# A nanobody against a halobacterial pterin-binding domain-containing protein

The surface this nanobody covers consists of helices and a short loop, with charged side chains lying among leucines and tyrosines. It belongs to a pterin-binding domain-containing protein from Halobacteria, and the sequence shown may be just one domain.

Target: MNLKMAHEPNDADGLILNTLTEGRNSPQNLADKLDYSRQYVQNRLQLLNAAEFVENIGGGLYELTDKGRDEIGAPERDQLERVADALDEIEAAFERGDPEAARAALEQAQEAISDTNSND

Starting nanobody: QGQLVESGGGLVQPGGSLRLSCADAGDTFSKFAMAWYRQAPGKERELVARISFKGFINYADFVKGRFTISRDNAKSTLYLQMNSLKPEDTAMYYCARIEGPPNDQEPYTYWGQGTRVTVSA

In silico complex, binder last:
Amino acid sequence: MNLKMAHEPNDADGLILNTLTEGRNSPQNLADKLDYSRQYVQNRLQLLNAAEFVENIGGGLYELTDKGRDEIGAPERDQLERVADALDEIEAAFERGDPEAARAALEQAQEAISDTNSND
Amino acid sequence: QGQLVESGGGLVQPGGSLRLSCADAGDTFSKFAMAWYRQAPGKERELVARISFKGFINYADFVKGRFTISRDNAKSTLYLQMNSLKPEDTAMYYCARIEGPPNDQEPYTYWGQGTRVTVSA
Repeated sequence: MNLKMAHEPNDADGLILNTLTEGRNSPQNLADKLDYSRQYVQNRLQLLNAAEFVENIGGGLYELTDKGRDEIGAPERDQLERVADALDEIEAAFERGDPEAARAALEQAQEAISDTNSND
Repeated sequence: QGQLVESGGGLVQPGGSLRLSCADAGDTFSKFAMAWYRQAPGKERELVARISFKGFINYADFVKGRFTISRDNAKSTLYLQMNSLKPEDTAMYYCARIEGPPNDQEPYTYWGQGTRVTVSA
């Protein structure tokens, strides 16, 4: 893998990525939690985004990519989180009348349940 | 210089416990994030645990619930309770004060002199 980074990763990057394992987050909330300025955190997030470790998902929120999880050695999302997300999508798909989406989400839930030790 | 003083290190058997303390003689303790780092011989210094001045805590993955960081702002003292100690926890442990959230520049880290922890049968 041939990554380009403008600056060497630092402790703040690790703290940001580790905090994002708990879920998507904003620059302001990360700064408040980590005792950094918002401007500093926003700058680190831009560098992490350029390295593809995080992505901006809209609404001022960032989340880890799979590459970001690998960088910090975090496990994939746990089985219960994956099942919960799939169940939420099943409900949403029924509400919009989209049975193909509901079936796909059901398959995702079944896959998550069958992964008894899922990290490969 | 010499404003952070660690104590509580020593020799302990595997499975044992130690409580590290770090006294900050200055009057700015409550304004800054505080952290414990460690450095084993021949290895780079690594973060063990960090606590913001508002109390948000972050642990390194290797801690796995064995250590607890805390701070007492009234006494200007940082603590690290270390339980279930393993030989790989053997290192010099450093208290650190992370000074100031600069605008878009890195914060300055002020280091203590360290206290040695040895985990050996």

Numbering runs sequentially along each chain, without an antibody scheme. On the target, the loop is Asp35, Tyr36 and Ser37, and the helical residues include Asp11, Leu15, Lys33, Leu34 and Tyr40. The nanobody meets them with its framework and its three binding loops, CDR1, CDR2 and CDR3.

All structures and binding effects described here are computed, not measured in a laboratory. Each mutant is compared with the template, the best design so far.

## Mutant 1

Serine 52 changes to glutamine in CDR2, and glutamate 106 to phenylalanine in CDR3. The serine grazes target Lys33 and Asp35, while the glutamate hydrogen-bonds to Asn10 and rests against Tyr40.

The pair is predicted to weaken binding. No reliable bound arrangement emerges, and neither substitution can be blamed individually.

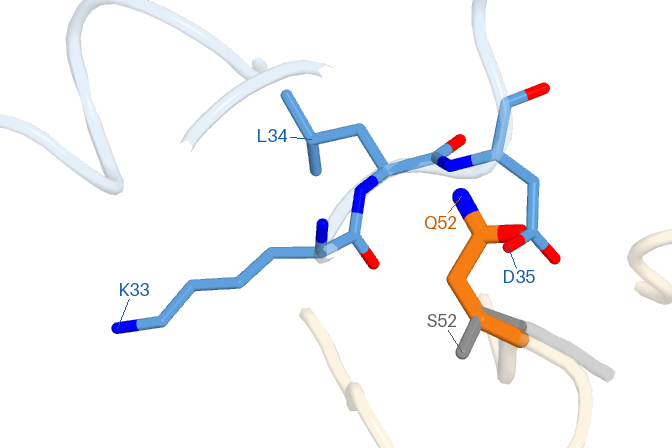
Serine 52 to glutamine, overlaid on the template's pose near target Lys33, Leu34 and Asp35, with the old side chain gray, the new one orange and target residues blue. Each close-up shows one of several predicted models, with close polar atoms joined by dashes; a bond that most other predictions lack is treated as absent in the text.

## Mutant 2

Phenylalanine 56, which lies against target Lys33 and Leu34 from CDR2, changes to asparagine.

The modelled interaction gets weaker. The mutant cannot be placed with confidence, but a small polar amide probably covers those two residues less well than a ring does.

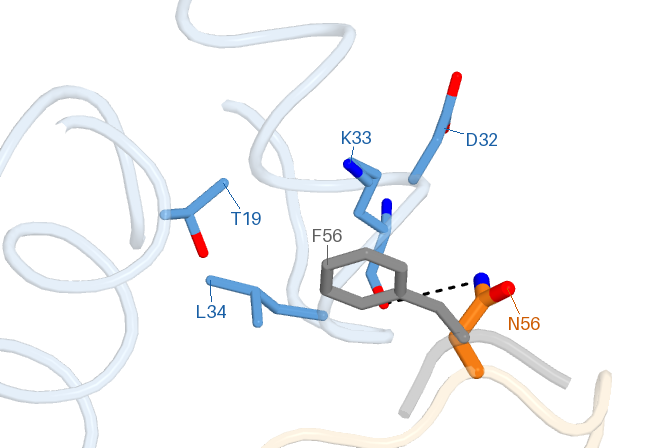
Phenylalanine 56 to asparagine, with target Thr19, Asp32, Lys33 and Leu34.

## Mutant 3

The same ring against target Lys33 and Leu34 is altered again, now from phenylalanine 56 to tyrosine.

This is predicted to strengthen binding, and the mutant becomes the template. Tyr56 keeps both contacts, reaches target Thr19 and hydrogen-bonds to Glu22. The likely benefit is that the hydroxyl finds a partner without sacrificing the ring's packing.

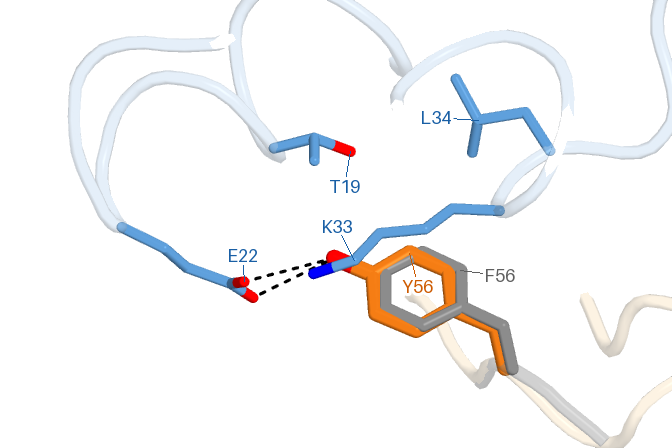
Phenylalanine 56 to tyrosine, with target Thr19, Glu22, Lys33 and Leu34.

## Mutant 4

Phenylalanine 53 changes to lysine in CDR2, and glycine 100 to asparagine in CDR3. The phenylalanine touches target Asp35 and hydrogen-bonds to it through its own backbone; the glycine has no lasting contact.

The modelled interaction gets stronger, so both substitutions enter the template. Lys53 preserves the Asp35 contacts, while Asn100 bonds to that residue's backbone and leans on target Tyr36. These added contacts may help, as may a positive charge near the aspartate, but the contributions cannot be separated.

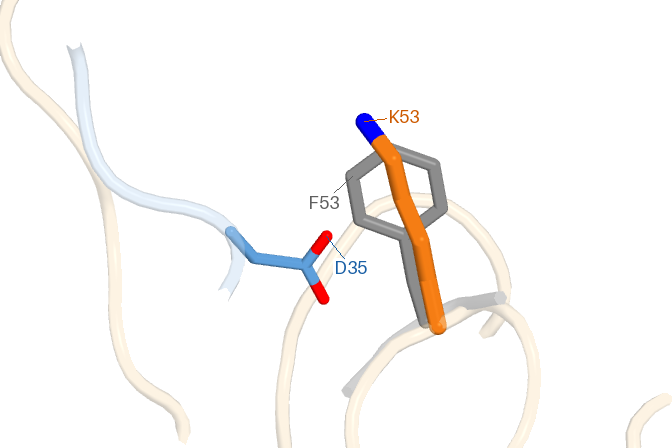
Phenylalanine 53 to lysine, beside target Asp35.

## Mutant 5

Asparagine 100, with its bond to the target's Asp35 backbone and its contact with Tyr36, changes to threonine.

Predicted binding is essentially unchanged, and the template keeps asparagine. Threonine makes both interactions and also nestles against Asp35, suggesting that either small polar side chain serves.

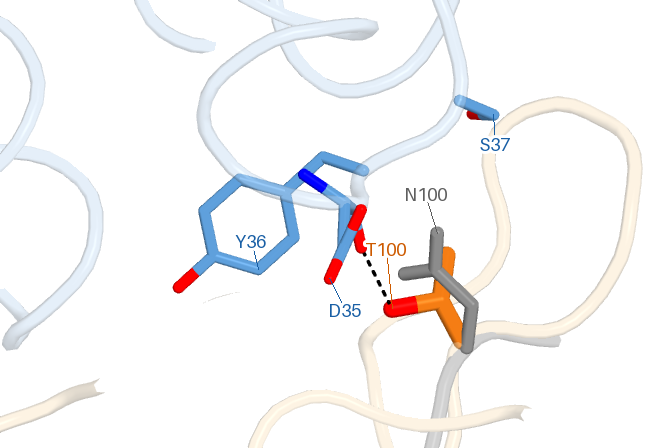
Asparagine 100 to threonine, with target Asp35, Tyr36 and Ser37.

## Mutant 6

In CDR3, isoleucine 98 changes to valine. The isoleucine only brushes target Tyr36.

The modelled interaction holds steady, and the template stays. Valine, one carbon smaller, has no consistent target contact, so the original touch probably contributes little.

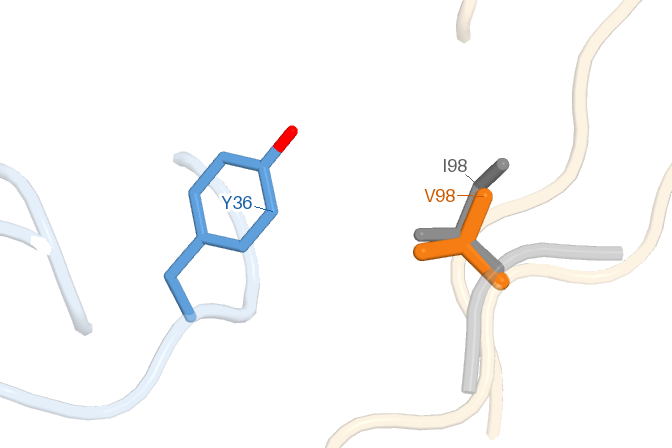
Isoleucine 98 to valine, near target Tyr36.

## Mutant 7

Tyrosine 56 changes to aspartate. In the current template it hydrogen-bonds to target Thr19 and Glu22 and lies against both, as well as Lys33 and Leu34.

The substitution is predicted to weaken binding and is dropped. Asp56 contacts only Lys33, forming a salt bridge. One charge pair apparently cannot replace a ring spanning several residues, which fits the asparagine result.

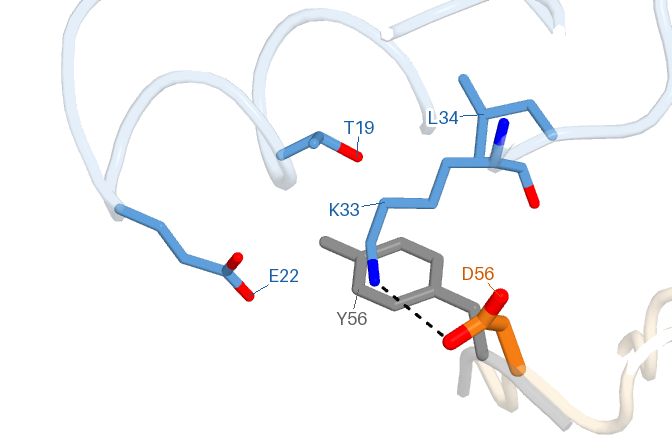
Tyrosine 56 to aspartate, with target Thr19, Glu22, Lys33 and Leu34.

## Mutant 8

This mutant combines tyrosine 59 to aspartate in CDR2 with proline 102 to leucine in CDR3. The tyrosine skims target Asn18, and the proline has no stable target partner.

The modelled interaction weakens, and neither is kept. Asp59 still skims Asn18, Leu102 finds no steady contact, and binder Asn58 gains a hydrogen bond to Asn18. These contacts do not explain the decline.

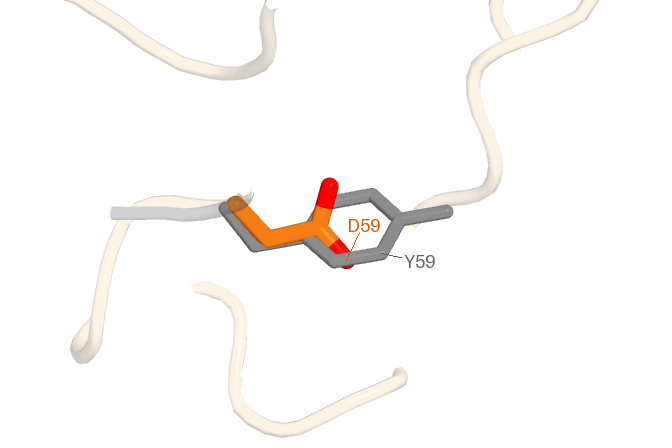
Tyrosine 59 to aspartate, with no target residue near enough to draw.

## Mutant 9

Alanine 33, a CDR1 residue sitting against target Asp35, changes to lysine.

Binding is predicted to weaken greatly, so alanine stays. The mutant has no trustworthy placement on the target. Although lysine could in principle pair with aspartate, its long chain probably does not fit where a methyl group sits.

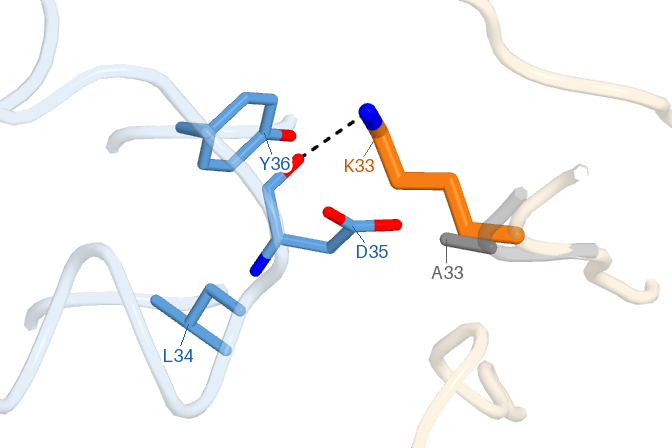
Binder alanine 33 to lysine, with target Leu34, Asp35 and Tyr36.

## Mutant 10

Tyrosine 56 changes to lysine, and asparagine 103 in CDR3 to serine. The tyrosine spans target Thr19, Glu22, Lys33 and Leu34, while the asparagine's backbone hydrogen-bonds to Ser37.

The modelled interaction gets much weaker, leaving the template as it is. Lys56 touches Thr19, Lys33 and Leu34 and forms a salt bridge with Glu22, whereas Ser103 scarcely reaches Ser37. Losing the ring is a plausible cost, but the missing Ser37 bond may also matter.

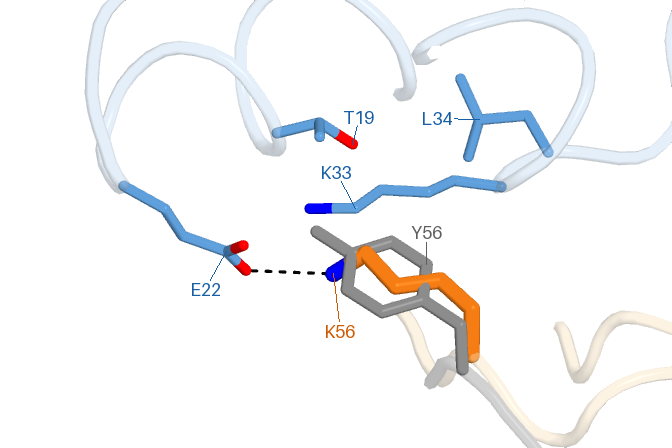
Tyrosine 56 to lysine, with target Thr19, Glu22, Lys33 and Leu34.

## Mutant 11

Proline 107 changes to asparagine. This CDR3 proline rests against target Tyr36 and Tyr40.

A large loss of binding is predicted, and proline is retained. Asn107 makes no persistent target contact. Proline's ring sits well against aromatic faces and restricts the backbone, so both packing and loop shape may suffer.

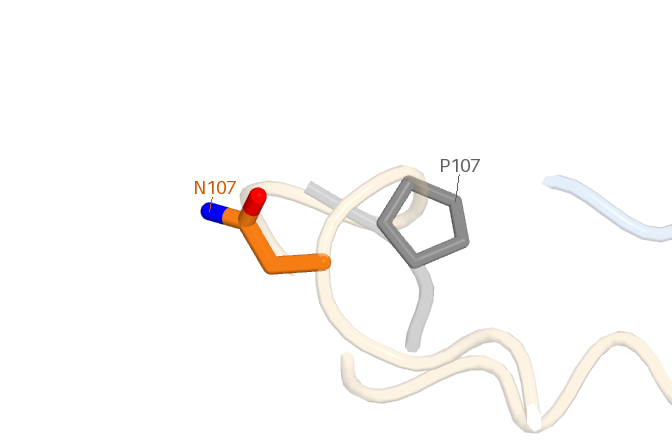
Proline 107 to asparagine, with the template overlaid on the new pose and no target residue close enough to draw.

## Mutant 12

In CDR3, aspartate 104, which lies against target Gln39, changes to serine.

The modelled interaction strengthens, making this the new template. The Ser104 backbone hydrogen-bonds to target Ser37, binder Asn100 also meets Ser37, and binder Gln105 takes over the Gln39 contact. A smaller, uncharged residue may let CDR3 settle more favorably.

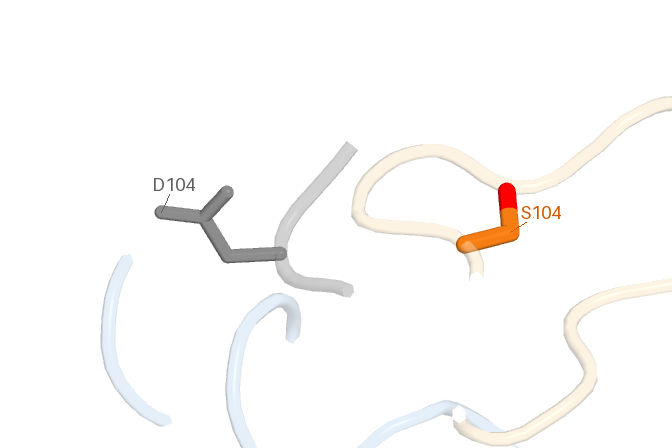
Aspartate 104 to serine, with the earlier binder overlaid on the new pose and no target residue within drawing range.

## Mutant 13

Proline 101, in marginal contact with target Ser37 from CDR3, changes to alanine.

Predicted binding stays about level, and the substitution is not carried forward. Ala101 has no steady contact. The bond to Ser37 passes from the backbone of binder Ser104 to that of Asn103, while Ser104 replaces binder Gln105 against target Gln39 and also touches Asn43. The loop seems to have comparably good alternative arrangements.

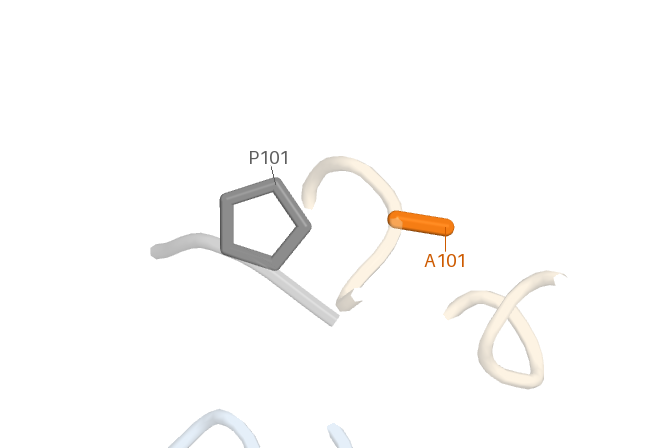
Proline 101 to alanine, with the template overlaid on the new pose and no target residue near enough to show.

## Mutant 14

Arginine 50 in CDR2 changes to tyrosine. The arginine lies against target Leu15 and Tyr36 and hydrogen-bonds to the Leu34 backbone.

The swap is predicted to weaken binding, so arginine remains. Tyr50 keeps the Leu15 and Leu34 interactions but loses Tyr36. Binder Asn100 trades its Ser37 contacts for a bond to the target's Asp35 backbone, and binder Asn58 gains one to Asn18. The flexible arginine may fit beside the target loop better than a rigid ring.

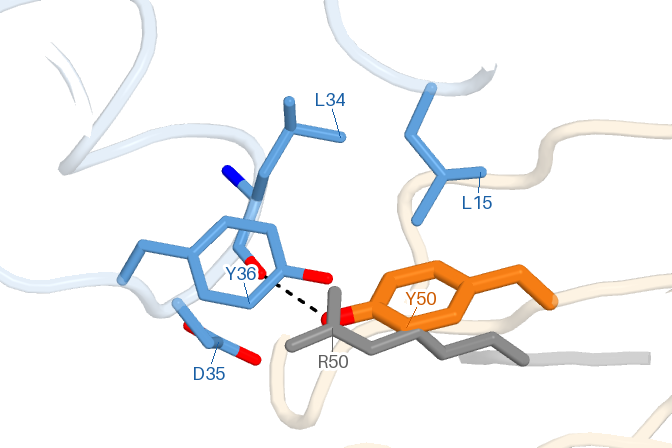
Arginine 50 to tyrosine, with target Leu15, Leu34, Asp35 and Tyr36.

## Mutant 15

Serine 52, only lightly touching target Lys33 and Asp35, changes to phenylalanine.

The modelled interaction becomes far weaker, and serine stays. Phe52 presses against target Leu15, Leu34 and Asp35, while binder Arg50 gains a hydrogen bond to Tyr36 and binder Lys53 a salt bridge with Asp35. However, binder Tyr56 loses its hold on Thr19 and its bond to Glu22. The added bulk probably disturbs interactions worth more than those it creates.

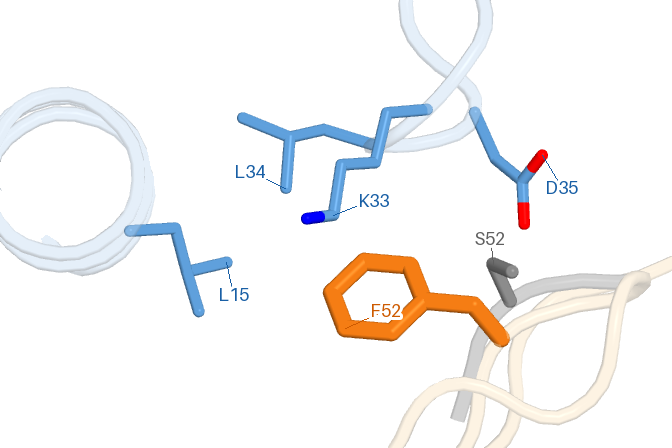
Serine 52 to phenylalanine, with target Leu15, Lys33, Leu34 and Asp35.

## What the predictions favor

The best design overall is mutant 12: QGQLVESGGGLVQPGGSLRLSCADAGDTFSKFAMAWYRQAPGKERELVARISKKGYINYADFVKGRFTISRDNAKSTLYLQMNSLKPEDTAMYYCARIENPPNSQEPYTYWGQGTRVTVSA

It carries phenylalanine 53 to lysine, phenylalanine 56 to tyrosine, glycine 100 to asparagine and aspartate 104 to serine. It is predicted to bind far more strongly than the starting nanobody, with moderate confidence in the modelled interface.

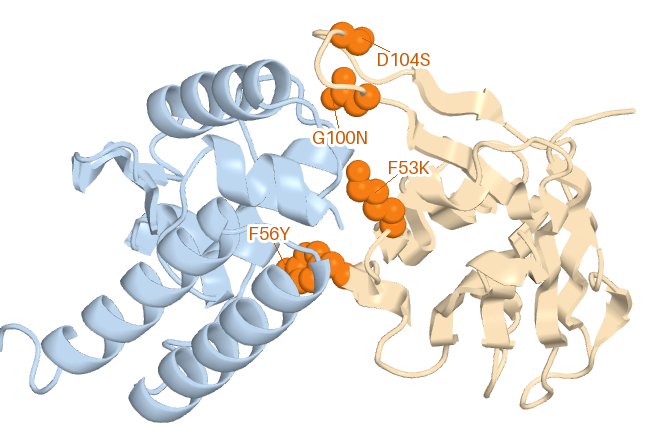
The whole final complex, with the target pale blue, the binder pale orange and side chains that differ from the start as orange spheres.

The predictions favor a binder that grips the target's Asp35 to Ser37 loop and the helices beside it. Position 56 is best served by an aromatic ring with a hydroxyl for target Thr19 and Glu22. Position 107 favors proline against target Tyr36 and Tyr40, and position 50 favors arginine across Leu15, Leu34 and Tyr36.

Along the target loop, small polar residues suit the binder: asparagine or threonine at 100 and serine at 104. Binder Lys53 holds Asp35 through a backbone bond, and framework Tyr37 bonds to target Asp11, though no mutant tests that tyrosine. Positions 98 and 101 tolerate the smaller residues tried.

The predictions argue against bulky side chains at binder positions 33 and 52, against giving up the rings at 56 and 107, and against combining aspartate at 59 with leucine at 102. On this surface, a new salt bridge is not expected to repay the loss of well-fitted packing and hydrogen bonds.